# Nanobody designs against an HNH endonuclease

Target, an HNH endonuclease (possibly one domain of it): MVKTYVKDGIEYTSSNHRMIYNPEFHFKHNKAWTLKDIAYLCGMWESTKKKDISLALGRTEGTCMSKVCGLKKRGEFNRYKRMFKEV

Starting nanobody, numbered sequentially rather than by an antibody scheme: QVQLQESGGGLVQPGGSLRLSCTASESFYSGSIMGWYRQISGKERELVARIDVKTGYTDYSDSVKGRFTITRDNTKNTVYLQMNSLKRGDTAVYYCNALRYSNGVLRNIWGQGTQVTVSS

All structures and outcomes here are computed predictions, not measurements of binding.

## 1. R50Q and N108Q

The starting nanobody was the first template. Its R50, in CDR2, lay against target F27 and A56 and hydrogen-bonded to the backbone of L55 and A56, while N108, in CDR3, grazed target E24 and F25. Replacing both with glutamine was predicted to impair binding severely. The variant could not be placed reliably. Losing arginine's reach may have mattered, but the two substitutions could not be separated.

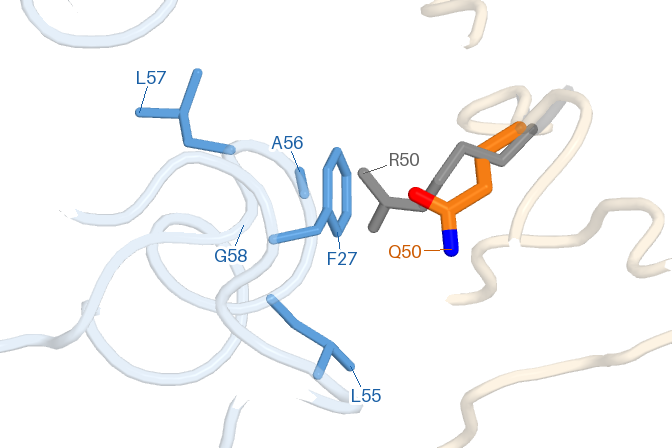
R50Q on the earlier design's pose near target F27, L55 and A56, with the old side chain gray, the new one orange and target residues blue. These views use one predicted model apiece and draw its polar contacts as dashes; the text counts only contacts that most of the models share.

## 2. G104D

G104, in CDR3, had no stable contact with the target. With aspartate there, predicted affinity rose, and this design became the template. D104 touched target H17 and formed a salt bridge with K51, while binder V105 gained contact with target K7. The benefit probably came from engaging an unused surface, or from restraining a flexible loop.

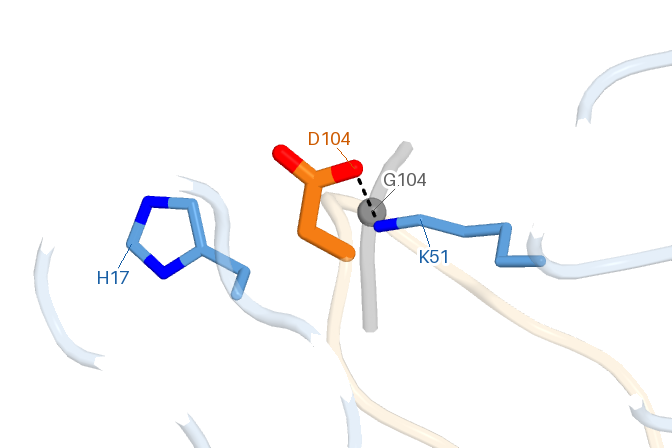
G104D with target H17 and K51.

## 3. L106P

L106, in CDR3, nestled against target I10, F25 and L55, and its backbone hydrogen-bonded to Y12. Proline brought a predicted loss. It kept those nonpolar contacts but not the hydrogen bond, plausibly because proline lacks a backbone NH. Binder I33, D59 and D104 each lost a contact too.

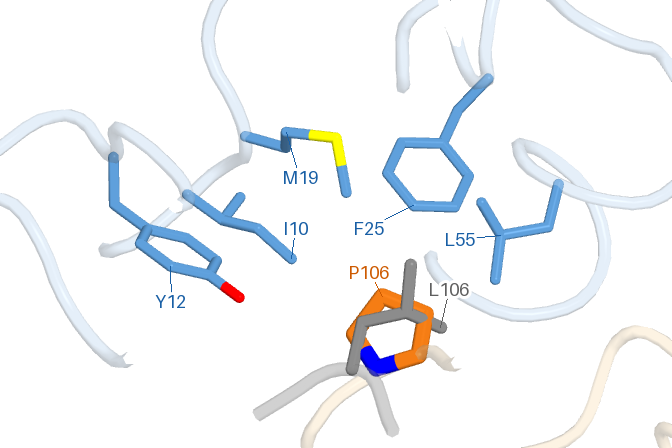
L106P with target I10, Y12, F25 and L55.

## 4. Y57L

Binder Y57, in CDR2, rested on target K36, Y40 and L57 and hydrogen-bonded to D37. The modelled interface deteriorated with leucine. The nanobody adopted another pose, in which the leucine met target I38. The tyrosine's ring and hydroxyl probably helped fix the original orientation.

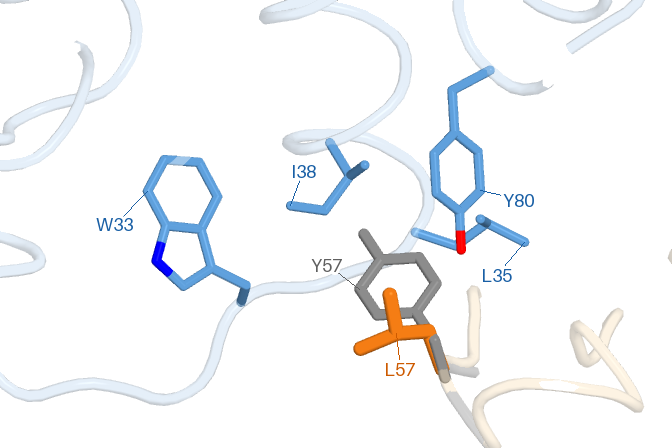
Y57L, with the old binder laid onto the new pose, near target W33, L35 and I38.

## 5. I33E

I33, in CDR1, sat against target L55 and A56. Glutamate caused a large predicted loss, leaving no dependable binding geometry. Burying a charge against these nonpolar side chains was probably costly.

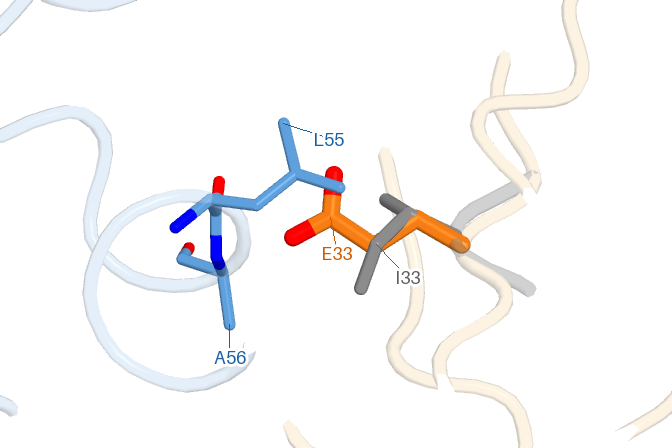
I33E on the earlier design's pose, with target L55 and A56.

## 6. D52N

Binder D52, in CDR2, hydrogen-bonded to target Y40. Predicted affinity fell sharply with asparagine, and no trustworthy pose emerged. Since the two side chains are similar in size, the site seemed to need the carboxylate, a stronger acceptor for a tyrosine hydroxyl.

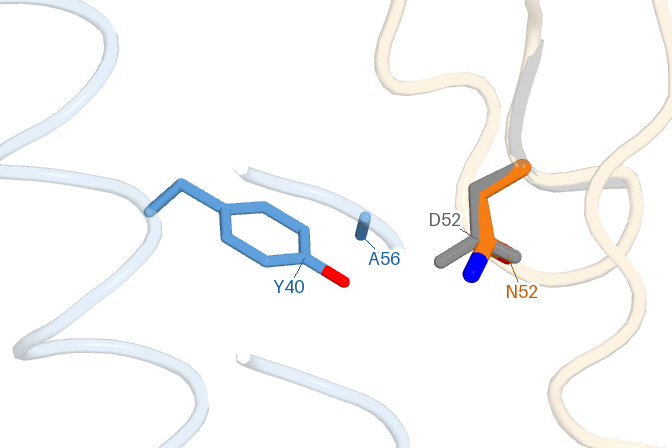
D52N on the earlier design's pose, with target Y40 and A56.

## 7. R50K

In the template, R50 touched target F27 and hydrogen-bonded to the backbone of L55 and A56. Lysine was predicted to impair binding greatly. Yet it kept those interactions, so the local contacts did not explain the drop. Elsewhere, binder D59 came near the like-charged target D37, and binder D104 left target H17. Positive charge alone was apparently insufficient.

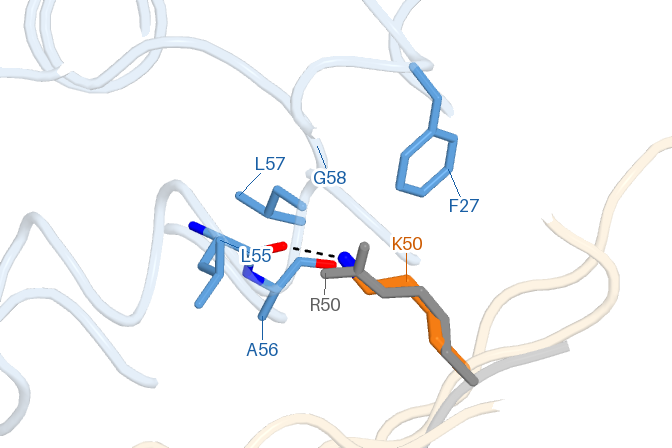
R50K with target F27, L55 and A56.

## 8. D52R

Binder D52, the hydrogen-bond partner of target Y40, was changed to arginine. The result was a large predicted loss, with no credible placement on the target. A longer, oppositely charged side chain presumably could not stand in for the carboxylate.

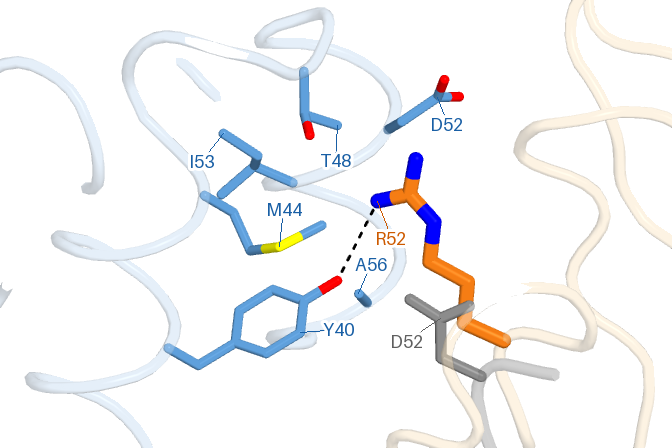
D52R with target Y40, M44, D52 and A56.

## 9. Y101Q

Y101, in CDR3, lay against target K51 and L55. With glutamine, the modelled interface deteriorated badly. The new side chain only brushed target K51, D52 and L55, the pose shifted, and binder I33, D59 and D104 lost contacts. The broad aromatic ring had probably steadied the nanobody on this helix.

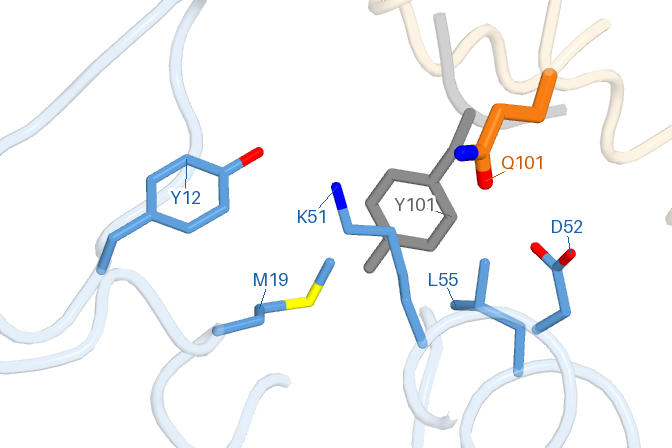
Y101Q with target K51, D52 and L55.

## 10. N108L

Binder N108 made only glancing contact with target E24 and F25. Predicted affinity dropped steeply with leucine. L108 skimmed F25 alone, and binder D104 lost target H17. These small changes did not account for the result, though asparagine may have supported the shape of CDR3.

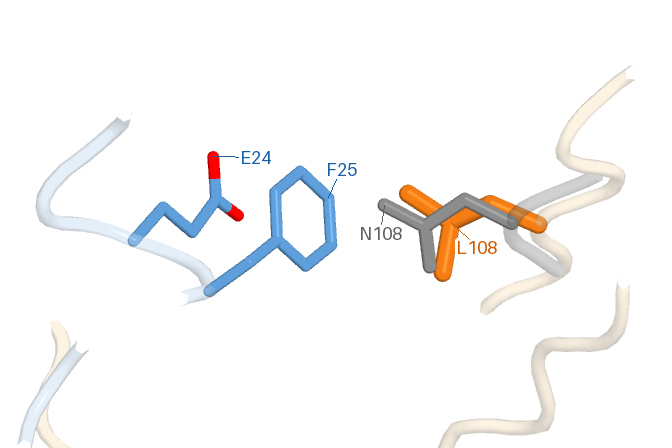
N108L with target E24 and F25.

## 11. T55V

T55, in CDR2, touched target M44. Valine was predicted to improve binding and joined G104D in the template. V55 contacted target M44, F84 and E86 and made a backbone-to-backbone hydrogen bond with V87, although binder R50 lost its bond to target A56 and binder D59 left target F27. Exchanging a hydroxyl for a methyl probably suited the nonpolar M44 and F84 and helped engage the target's C-terminus.

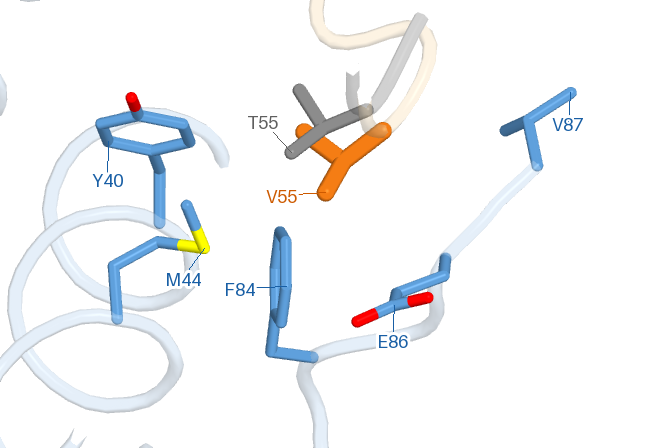
T55V with target M44, F84, E86 and V87.

## 12. R50L

Binder R50 still touched target F27 and hydrogen-bonded to the L55 backbone. Leucine produced a large predicted loss. The nanobody moved to a different pose, with L50 against target L35 and V87. Taken with the lysine result, this suggested a need for arginine's flat, hydrogen-bonding guanidinium group.

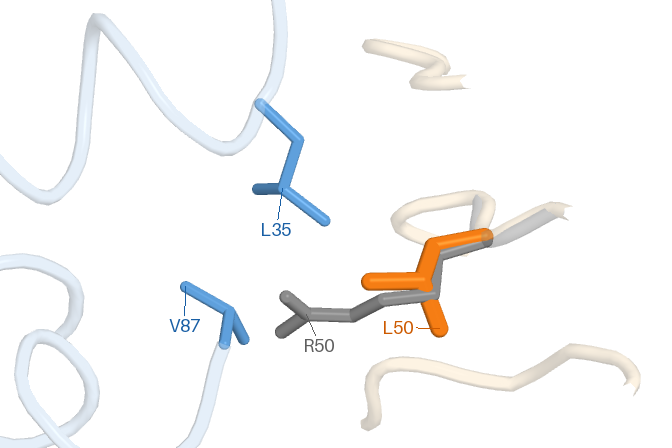
R50L, with the old binder laid onto the new pose, near target L35 and V87.

## 13. D59Y and L99Q

D59, in CDR2, formed a salt bridge with target K28, and L99, in CDR3, contacted target F25 and L55. Substituting tyrosine and glutamine, respectively, gave a predicted gain, and both entered the template. Y59 lay against target F27 and K28, while Q99 kept the leucine's partners. Aromatic contact may have outweighed the lost salt bridge, but neither substitution was tested alone.

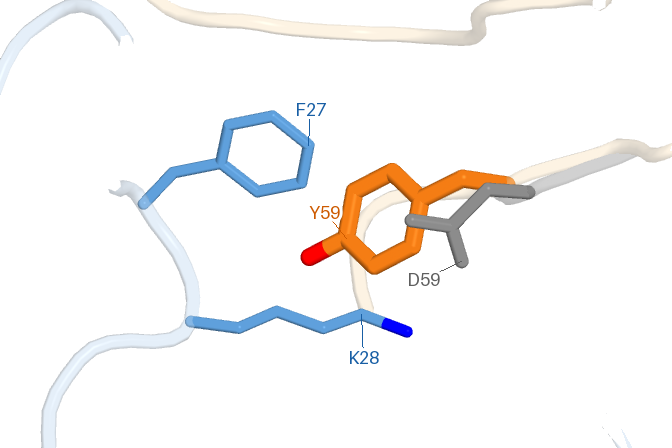
D59Y with target F27 and K28.

## 14. I33R and L106F

Binder I33 touched target L55 and A56. Binder L106 contacted target I10, M19, F25 and L55, with a backbone hydrogen bond to Y12. With arginine at 33 and phenylalanine at 106, predicted affinity fell a long way.

R33 gained a salt bridge and a hydrogen bond with target D52. F106 reached target K51 but lost I10 and the Y12 hydrogen bond, and binder V55 lost target M44, F84 and V87. The bulkier side chains may have unsettled the fit, though neither could be blamed individually.

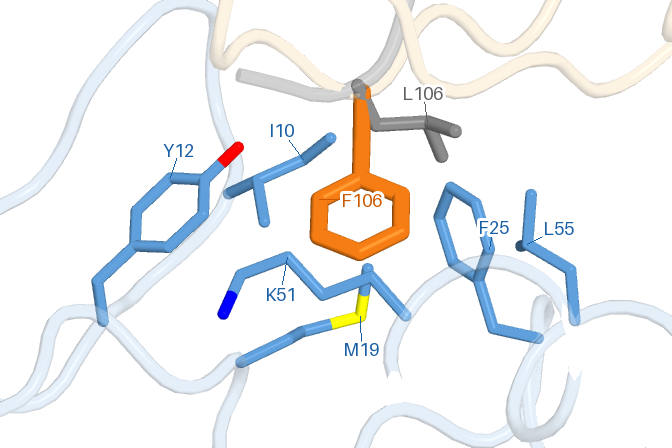
L106F with target I10, Y12, M19, F25, K51 and L55.

## 15. D104P

Binder D104 touched target H17 and K51, forming a salt bridge with the latter. Proline left predicted affinity essentially unchanged, and the template kept aspartate. P104 retained H17 and hydrogen-bonded to K51 through its backbone, while binder V105 gained target Y5 and Y12. The salt bridge therefore seemed replaceable by other contacts nearby.

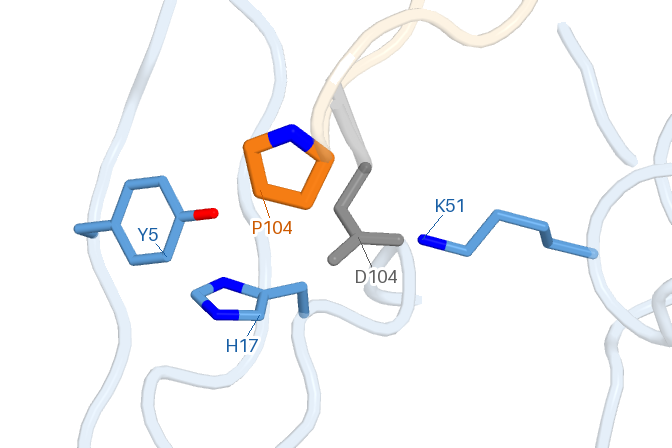
D104P with target Y5, H17 and K51.

## 16. Y57I

Binder Y57 contacted target K36, Y40, A56 and L57 and hydrogen-bonded to D37. The modelled interface deteriorated sharply with isoleucine. I57 touched target K36, D37 and Y40 but lost the hydrogen bond, along with A56 and L57. Binder T58 and R72 also lost hydrogen bonds, to target K36 and V87 respectively. Like leucine, isoleucine apparently lacked the reach and polar tip this site favored.

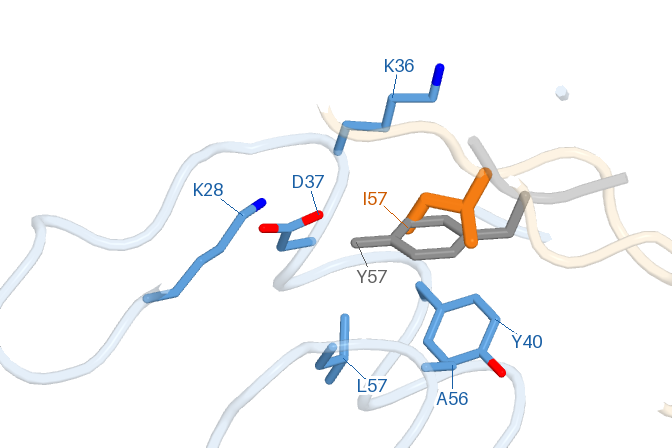
Y57I with target K36, D37, Y40, A56 and L57.

## 17. D52R

Arginine again replaced binder D52, which still hydrogen-bonded to target Y40 in the updated template. The predicted loss was again large. The pose shifted, and R52 contacted target F27 and A56 and hydrogen-bonded to the backbone of F25 and L55. Binder L47 and R50 lost target F27, and binder I33 lost A56. The new bonds seemingly could not compensate for the disrupted arrangement.

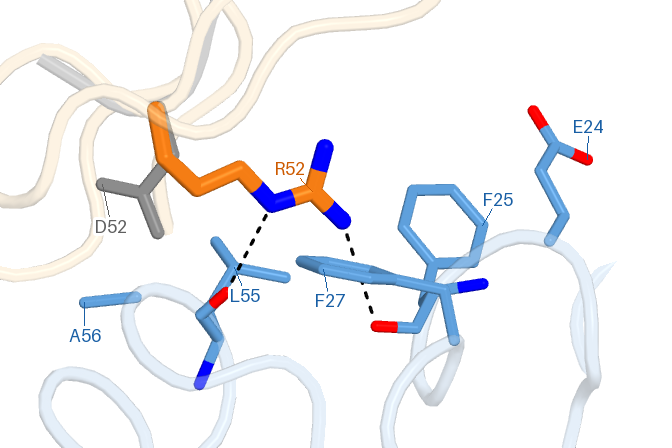
D52R, with the old binder laid onto the new pose, near target F25, F27, L55 and A56.

## The best design

Design 13 was the best overall, carrying T55V, D59Y, L99Q and G104D. Its interface was modelled with confidence, and its predicted binding was far better than that of the starting nanobody.

Final sequence: QVQLQESGGGLVQPGGSLRLSCTASESFYSGSIMGWYRQISGKERELVARIDVKVGYTYYSDSVKGRFTITRDNTKNTVYLQMNSLKRGDTAVYYCNAQRYSNDVLRNIWGQGTQVTVSS

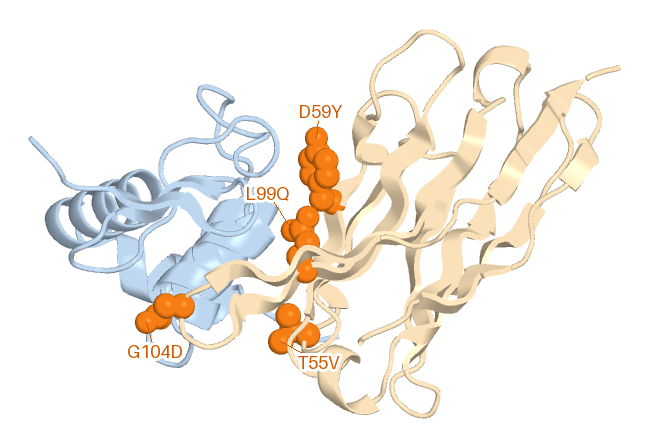
The final complex, with the target pale blue, the binder pale orange and side chains that differ from the start as orange spheres.

## What this target wants from a binder

The predictions favored a specific CDR2 set: arginine at 50 for target F27 and the L55 backbone, aspartate at 52 for target Y40, and tyrosine at 57 for the K36–Y40 stretch. Valine at 55 suited target M44 and F84. Tyrosine at 59, beside target F27 and K28, was favored only as tested, together with glutamine at 99.

Around target L55, the models preferred nonpolar I33, aromatic Y101 and L106 with its backbone bond to target Y12. Binder position 104 benefited from reaching target H17 and K51, with aspartate and proline performing alike. N108 was best left alone despite its light contact.

The predictions argued against charge at 33, aliphatic replacements at 57, glutamine at 101, proline at 106 and even the conservative R50K and D52N. Predicted gains came where substitutions extended contact at the edges while preserving this core.